Editing an antibody Fv against a pentapeptide repeat protein

A surface that mixes opposite charges with aromatic and aliphatic side chains poses a chemical problem: a binder has to cover the nonpolar patches without leaving nearby polar groups stripped of water and unpaired. This site, on a pentapeptide repeat-containing protein from Gammaproteobacteria, was such a surface, formed mostly by loops. All structures and outcomes here were computed predictions, untested by experiment.

Target sequence: MRGVRLDGVDLSNASLPGCDLSQASLKGADLKWANLSECRLVSADFSGADLFHANLDLGTLDNGRFIKAQMFGANLNEVQALNVDFSGAFMKDIAMEEGDFSGSTFHHSFMLRAVLISSRLQDSQFYEAVLTGSALEEADFSRASITHSLLNGARMDNSLFSETDLQDSRFVNAVVTGADFSGARNIPPHLQEMIERE

Starting Fv: VH: EVQLVESGGGLVQPGGSLRLSCAASGFTLDDYYMHWVRQAPGKGLEWVAGIIPEVDLTYYADSVKGRFTISADTSKNTAYLQMNSLRAEDTAVYYCARSERAGAGDFDYWGQGTLVTVSS VL: DIQMTQSPSSLSASVGDRVTITCRASQDINRYLAWYQQKPGKAPKLLISWDFDLASGVPSRFSGSGSGTDFTLTISSLQPEDFATYYCQQLYSYPKTFGQGTKVEIK

This is the structural model for those sequences.
Amino acid sequence: MRGVRLDGVDLSNASLPGCDLSQASLKGADLKWANLSECRLVSADFSGADLFHANLDLGTLDNGRFIKAQMFGANLNEVQALNVDFSGAFMKDIAMEEGDFSGSTFHHSFMLRAVLISSRLQDSQFYEAVLTGSALEEADFSRASITHSLLNGARMDNSLFSETDLQDSRFVNAVVTGADFSGARNIPPHLQEMIERE
Amino acid sequence: EVQLVESGGGLVQPGGSLRLSCAASGFTLDDYYMHWVRQAPGKGLEWVAGIIPEVDLTYYADSVKGRFTISADTSKNTAYLQMNSLRAEDTAVYYCARSERAGAGDFDYWGQGTLVTVSS
Amino acid sequence: DIQMTQSPSSLSASVGDRVTITCRASQDINRYLAWYQQKPGKAPKLLISWDFDLASGVPSRFSGSGSGTDFTLTISSLQPEDFATYYCQQLYSYPKTFGQGTKVEIK
Repeated sequence: MRGVRLDGVDLSNASLPGCDLSQASLKGADLKWANLSECRLVSADFSGADLFHANLDLGTLDNGRFIKAQMFGANLNEVQALNVDFSGAFMKDIAMEEGDFSGSTFHHSFMLRAVLISSRLQDSQFYEAVLTGSALEEADFSRASITHSLLNGARMDNSLFSETDLQDSRFVNAVVTGADFSGARNIPPHLQEMIERE
Repeated sequence: EVQLVESGGGLVQPGGSLRLSCAASGFTLDDYYMHWVRQAPGKGLEWVAGIIPEVDLTYYADSVKGRFTISADTSKNTAYLQMNSLRAEDTAVYYCARSERAGAGDFDYWGQGTLVTVSS
Repeated sequence: DIQMTQSPSSLSASVGDRVTITCRASQDINRYLAWYQQKPGKAPKLLISWDFDLASGVPSRFSGSGSGTDFTLTISSLQPEDFATYYCQQLYSYPKTFGQGTKVEIK
């Protein structure tokens, strides 16, 4: 199925575990509740696709595009997702545990209560992203840019923000126990106070 | 069918107050960002304020910060703009608009506007 | 604040003409720009969403292009219902500022 054009197709509830859709185009496809577990999706384009509760766990998503995708409740646990573009994606309640999202872009994403526990987000970019109430325990954001973004109520226990740019981001009621901010830049005053109380 | 209906505009003296309402139908207010945009007579568009009802976060233009308060009542599916300490330069048609919670936030639906005139 | 400058401020055109309107941002805004149409006495209407997607129900004669600081709205074949004022809006950062508008009039 490599390189196939599936734009706008109805694949809702499809069972395609272990598939190879590398370089496929699935723009605007209906993938609600689809099972894509363990799939190879390298350079695949899901822009505008509906991935409501889709399962992509254990897959490879490197260089993929999910621009404006609907990903409410999707499962991306344990994926490799290097340099993926999630700009403008709706990612409320998304599962992203123990994955590698290094170099990925999350500009203008809505990630309310997203679960990123133990994930790698090194060199990632967040601009005007909403991470309110997210679970970021043990996640590695080293060298990420998290700017103009909302992290109110996020759980950041034992996470890494080493050399991370935090300009104009908000952390009201976040939990920062054991988090590492070595070399972080543009730390907002309210976050600096929270760090000092640790 | 998505609809936004503004109300509460009128003539007010400088220093006075007004409360604008934006009644939404065809969608649940809590699922979207809500905005107020104004247009002075013969002039262009100016964004005034925004609210993310689900996370109760508000934003304001510098020109209205401290004087205007945006809010939402999800039980009435209605957004509000409380305008205090009004000035002549606040004279405009006030539109409410919505945007998606994800994405850069372009305004996909607008109300028809309500006129606010601030004059002695 | 990011300033948005539209050119021209007004233009006259005939039905069937190709029309281009430009919008320049005071800094790099990537692809985070929208276009709106407003008719006299009416509310604005979204034409082009960010990343140049056509809004729902908008005819394909409308298109947007550009990146960084320079953006263009194109109407490939002007129709009678297209005589209106057009606004760009940057969506990169708050405040989400608009251009001053471009009025398209019948020749």

Binder residues are marked HC (heavy chain) or LC (light chain), and unmarked residues belong to the target. Numbering runs sequentially along each chain, without an antibody numbering scheme. Each design was compared with the baseline, the best design up to that point.

LC S93H, in CDR-L3, was predicted to make the binder no more or less sticky toward the target. The serine had only grazed Tyr127 and Glu128, whereas histidine lay against both and hydrogen-bonded to Tyr127. LC Tyr32, LC Tyr92 and LC Tyr94 also gained hydrogen bonds. These additions brought no net benefit, perhaps because they replaced bonds to water, and the starting design remained the baseline.

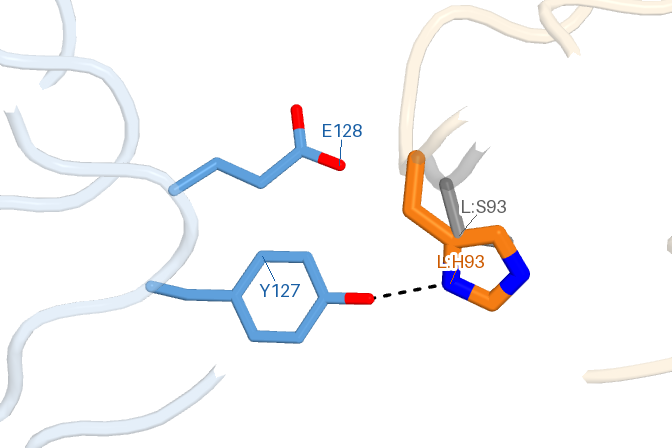
LC S93H beside Tyr127 and Glu128, with the old side chain gray, the new one orange and target residues blue. Here and below, any dashes link polar atoms that lie close in one sampled model; only those that persist from model to model count as bonds in the text.

With LC Y92W, also in CDR-L3, the model suggested that the binder may well bind more avidly. Tyrosine had rested on Tyr127 and made a backbone hydrogen bond to it. Tryptophan spanned His107, His108 and Tyr127, with a backbone hydrogen bond to His108 instead. HC Gly103 and LC Tyr94 gained backbone bonds to Gly88 and Glu128, respectively, while HC Ala104 eased away from His108. The broad indole probably suited this cluster of rings, and the edit entered the baseline.

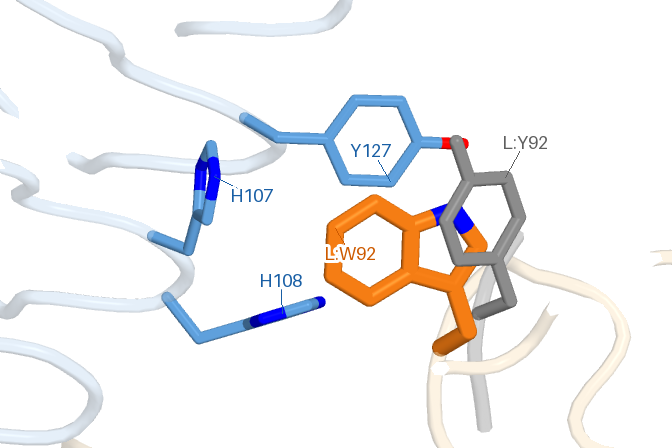
LC Y92W with His107, His108 and Tyr127.

In the LC Y94R variant, predicted recognition of the target was better. Tyrosine at this CDR-L3 position had leaned on Glu128 and made a backbone hydrogen bond to it. Arginine kept both interactions and added a salt bridge to a carboxylate that had already been paired with LC Lys96 in the starting design. LC Ser93 also formed a hydrogen bond to Tyr127, and HC Val55 reached Leu112. Charge pairing was the likeliest source of the gain, and the edit was carried forward.

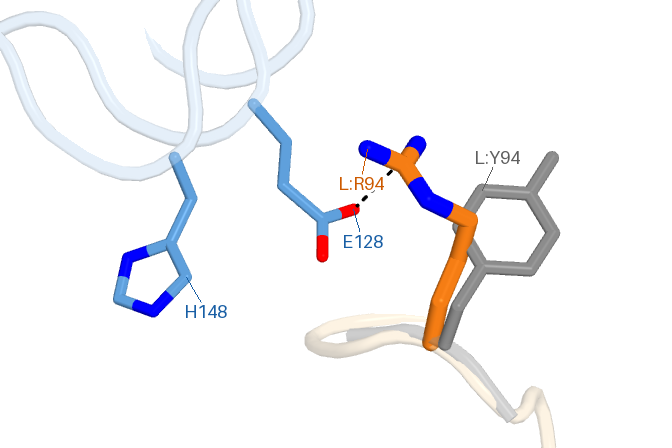
LC Y94R with Glu128 and His148.

LC W50Q, applied to this baseline, yielded a looser binder in the model. The CDR-L2 tryptophan had covered Ile67, Lys68 and Gly88 and made a backbone hydrogen bond to Lys68. Glutamine merely brushed Lys68. A flexible, polar side chain was presumably a poor substitute for a flat ring over this patch, and tryptophan stayed.

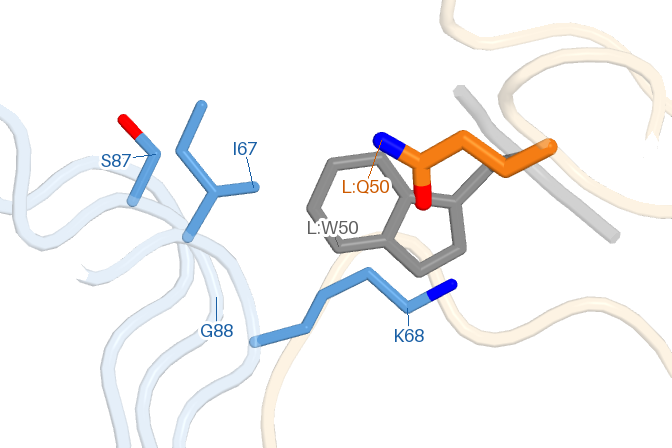
LC W50Q with Ile67, Lys68, Ser87 and Gly88.

LC S93N rendered the binder less sticky in the prediction. Asparagine touched Tyr127 but lacked the hydrogen bond that serine now made there, and neighboring LC Arg94 lost its close fit against Glu128. LC Trp50 gained a contact with Ser87. Since the tolerated histidine had also bonded to Tyr127, that bond may have mattered more than side-chain size. Serine was retained.

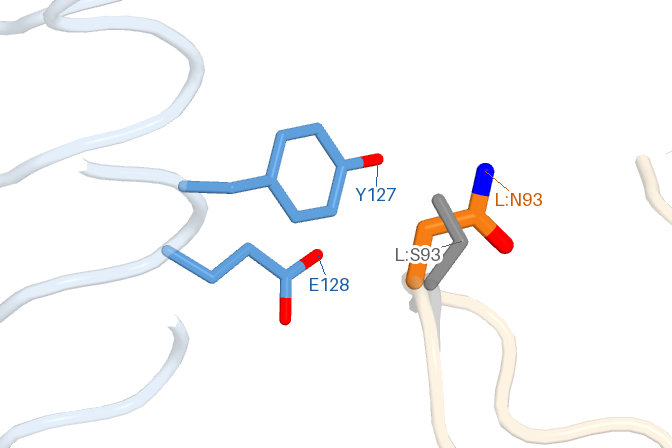
LC S93N with Tyr127 and Glu128.

With HC Y59V, in CDR-H2, the binder was expected to bind much as before. Neither tyrosine nor valine engaged the target consistently, so removing the ring probably cost little. Elsewhere, HC Val55 picked up Val130 and HC Ala102 picked up Phe110, to no evident advantage. The baseline was unchanged.

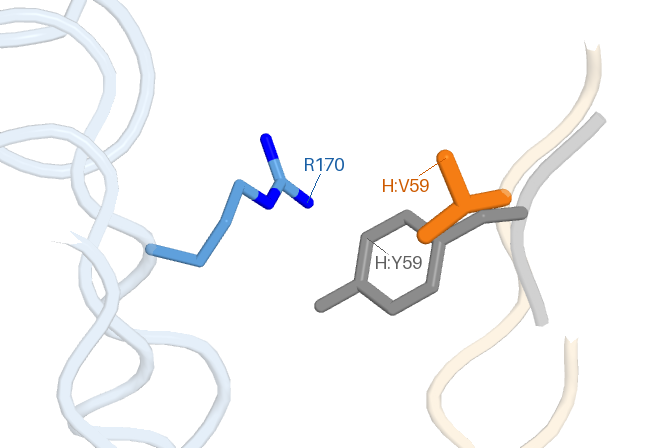
HC Y59V with Arg170.

In the LC D53N variant, computed recognition was poorer. The CDR-L2 aspartate had formed a salt bridge with Lys68, which asparagine hardly reached. The two side chains are similar in shape, so the missing charge was the probable cause. The hydrogen bond from LC Ser93 to Tyr127 also gave way to simple contact, and HC Val55 left Leu112. Aspartate was kept.

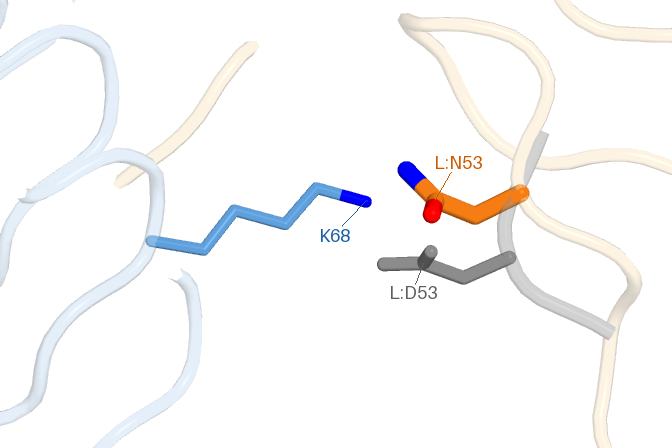
LC D53N with Lys68.

LC S49D, in the framework just before CDR-L2, gave a predicted looser binder. Serine had hydrogen-bonded to Lys68, and aspartate replaced that bond with a salt bridge. LC Asp51 also came against the lysine, but LC Trp50 lost its backbone bond to it and HC Val55 lost Leu112. With LC Asp53 already serving Lys68, another carboxylate may have crowded the negative charges and disturbed the existing arrangement. The edit was dropped.

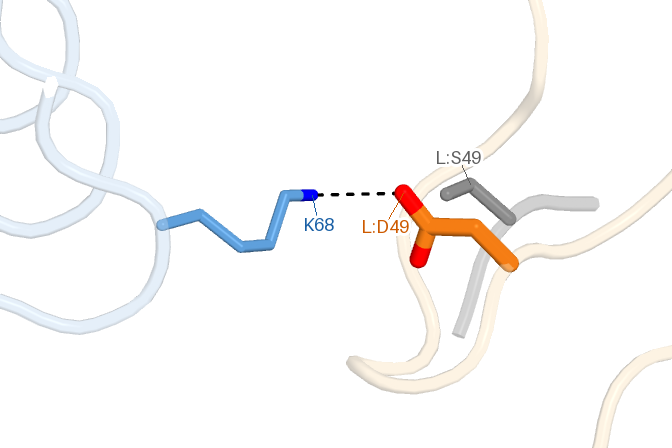
LC S49D with Lys68.

LC D51E, in CDR-L2, left the binder about as sticky as the baseline in the model. Aspartate had sat at the fringe of Ile67 and Lys68. The longer glutamate settled against Ile67 without forming a salt bridge, and HC Ala102 gained Phe110. These contacts apparently added little, and the edit was not kept.

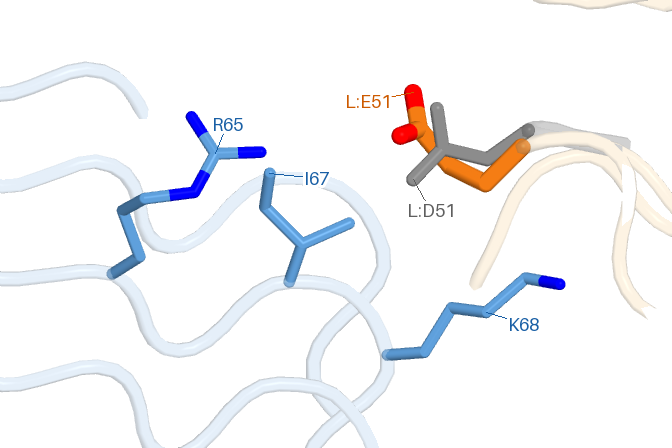
LC D51E with Arg65, Ile67 and Lys68.

With HC A104G, in CDR-H3, the prediction was that the binder may well bind more avidly. Alanine had only skimmed His108, glycine made no lasting contact, and no other contacts changed. The contacts therefore did not explain the gain. Glycine might have allowed a more comfortable loop conformation beside HC Gly103, which bonded to the backbone of His108, but that was conjecture. The edit joined the baseline.

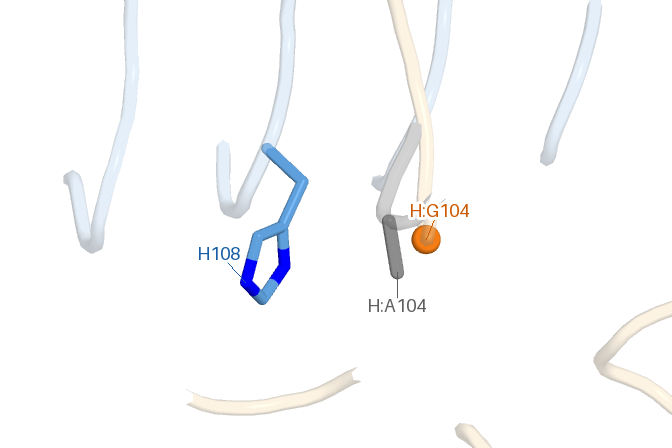
HC A104G with His108.

In the LC W92Y variant, which restored the starting residue, modelled recognition was poorer. Tyrosine preserved the backbone hydrogen bond to His108 and the contacts with His108 and Tyr127, but it did not reach His107 as tryptophan had. LC Trp50 gained Ser87 without making up the difference. This supported the inference that the indole's wider coverage was useful, and tryptophan remained.

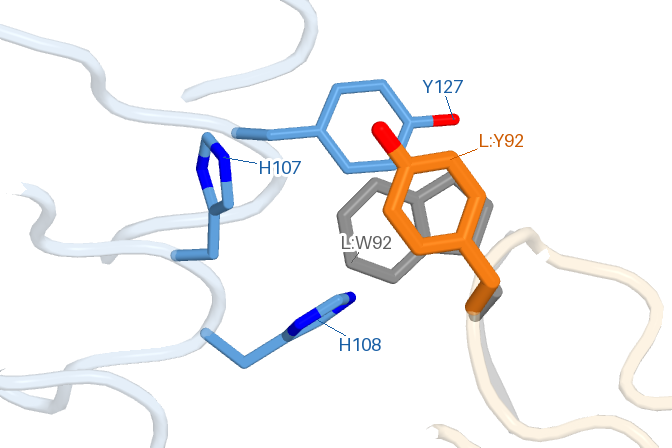
LC W92Y with His107, His108 and Tyr127.

LC Y32G, in CDR-L1, produced a binder computed to be looser than the baseline. Tyrosine had both lain against His108 and hydrogen-bonded to it. Glycine did neither, and HC Val55 lost Leu112 as well. An imidazole offers a flat face and polar nitrogens, which probably made tyrosine a good partner, although this edit could not separate the ring's contribution from the hydroxyl's. Tyrosine was retained.

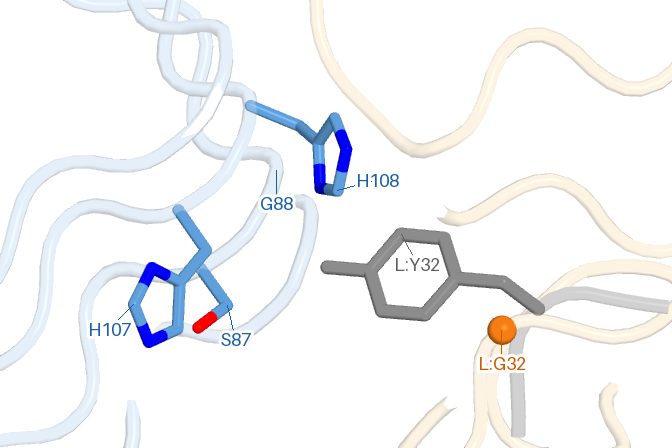
LC Y32G with Ser87, Gly88, His107 and His108.

LC D51Y made the binder neither more nor less sticky, as modelled. Like glutamate before it, tyrosine turned the aspartate's glancing approach into a contact with Ile67, while HC Val55 lost Leu112. With two acids and an aromatic residue faring alike, this position seemed to ask for no particular chemistry. The baseline stood.

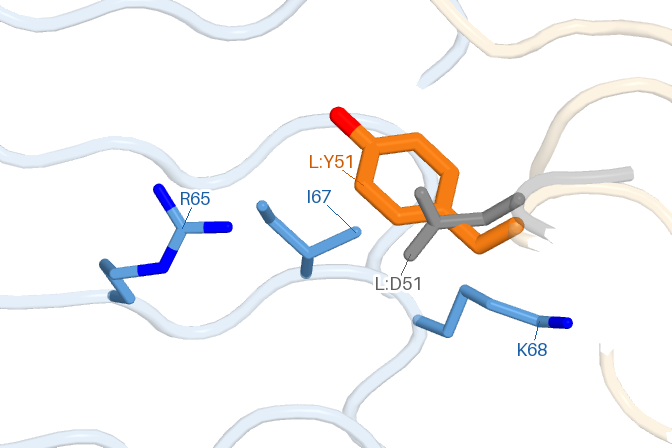
LC D51Y with Arg65, Ile67 and Lys68.

With LC L91W, in CDR-L3, the binder was predicted to bind less avidly. Leucine had scarcely met His108, and tryptophan pressed against it. LC Asp51 gained a salt bridge with Arg65, but Lys68 lost both its backbone hydrogen bond with LC Trp50 and its salt bridge with LC Asp53. The added bulk may have nudged CDR-L2 out of place, costing more than the new contacts supplied. Leucine stayed.

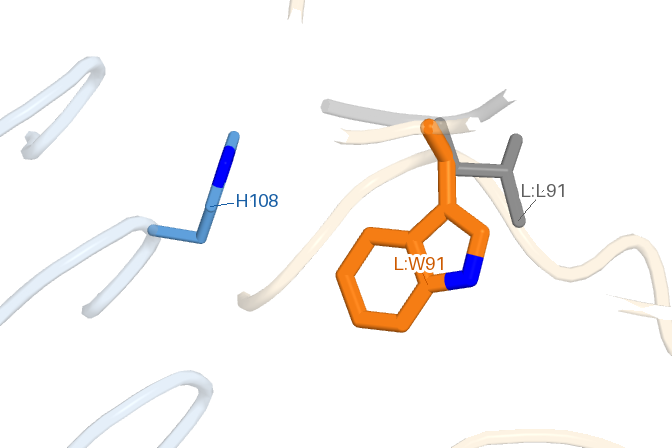
LC L91W with His108.

In the LC R94G variant, predicted recognition was far poorer. All of the arginine's interactions with Glu128 disappeared, and glycine made only a backbone hydrogen bond to Tyr127. The binder shifted on the target: HC Glu54 and HC Val55 left Leu112, and HC Val55 also left Thr132, while HC Leu57 met Arg170 and LC Tyr32 engaged Ser87. Tyrosine and arginine had both held Glu128, so a substantial side chain here probably helped set the binder's orientation. Arginine was kept.

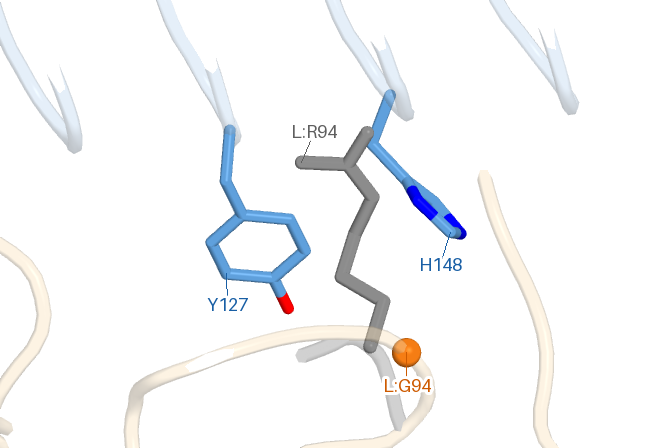
LC R94G with Tyr127 and His148, the old binder overlaid on the new pose.

HC R101F, applied to CDR-H3, yielded a looser binder by prediction. Arginine had stretched across Phe90 and Phe110, though its charge sat near that of Lys92. Phenylalanine removed the like-charge pairing but touched only Phe110, and HC Val55 lost Leu112. Arginine's long chain and flat guanidinium can both lie against aromatic rings, and covering the two apparently outweighed any repulsion. The edit was not adopted.

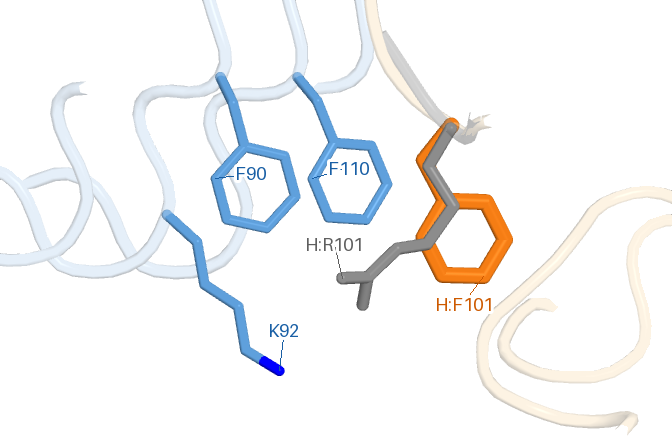
HC R101F with Phe90, Lys92 and Phe110.

The best design overall carried LC Y92W, LC Y94R and HC A104G. It was predicted to bind far better than the starting Fv, with a confidently modelled interface.

Final Fv: VH: EVQLVESGGGLVQPGGSLRLSCAASGFTLDDYYMHWVRQAPGKGLEWVAGIIPEVDLTYYADSVKGRFTISADTSKNTAYLQMNSLRAEDTAVYYCARSERAGGGDFDYWGQGTLVTVSS VL: DIQMTQSPSSLSASVGDRVTITCRASQDINRYLAWYQQKPGKAPKLLISWDFDLASGVPSRFSGSGSGTDFTLTISSLQPEDFATYYCQQLWSRPKTFGQGTKVEIK

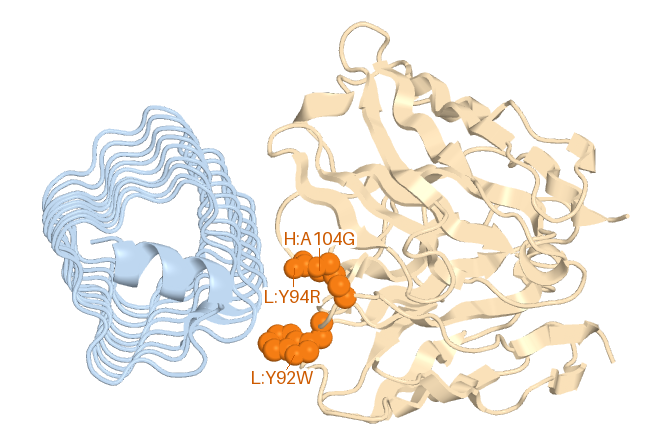
The whole final complex, with the target pale blue, the binder pale orange and side chains that differ from the start as orange spheres.

Taken together, the predictions favored a long, positive side chain at LC 94, joining LC Lys96 on Glu128. Around His107, His108 and Tyr127, they favored tryptophan at LC 92, tyrosine at LC 32 and a hydrogen-bonding partner for Tyr127 at LC 93. The Lys68 patch was best served by tryptophan at LC 50, an acid at LC 53 and neutral serine at LC 49. In CDR-H3, the preferences were arginine at HC 101, spanning Phe90 and Phe110, and glycine at HC 104. The salt bridge from HC Glu54 to Lys92, the backbone bond from HC Gly103 and the nonpolar contacts of HC Val55, HC Leu57 and HC Ala102 completed the modelled interface, but those residues were never edited.

LC 51 and HC 59 tolerated the replacements tried. The predictions argued against stripping the side chain from LC 94, shrinking the aromatics at LC 32, LC 50 or LC 92, and placing asparagine at LC 53 or LC 93. They also disfavored an extra acid at LC 49 and a bulky ring at LC 91, where each new contact came at the expense of established bonds to Lys68.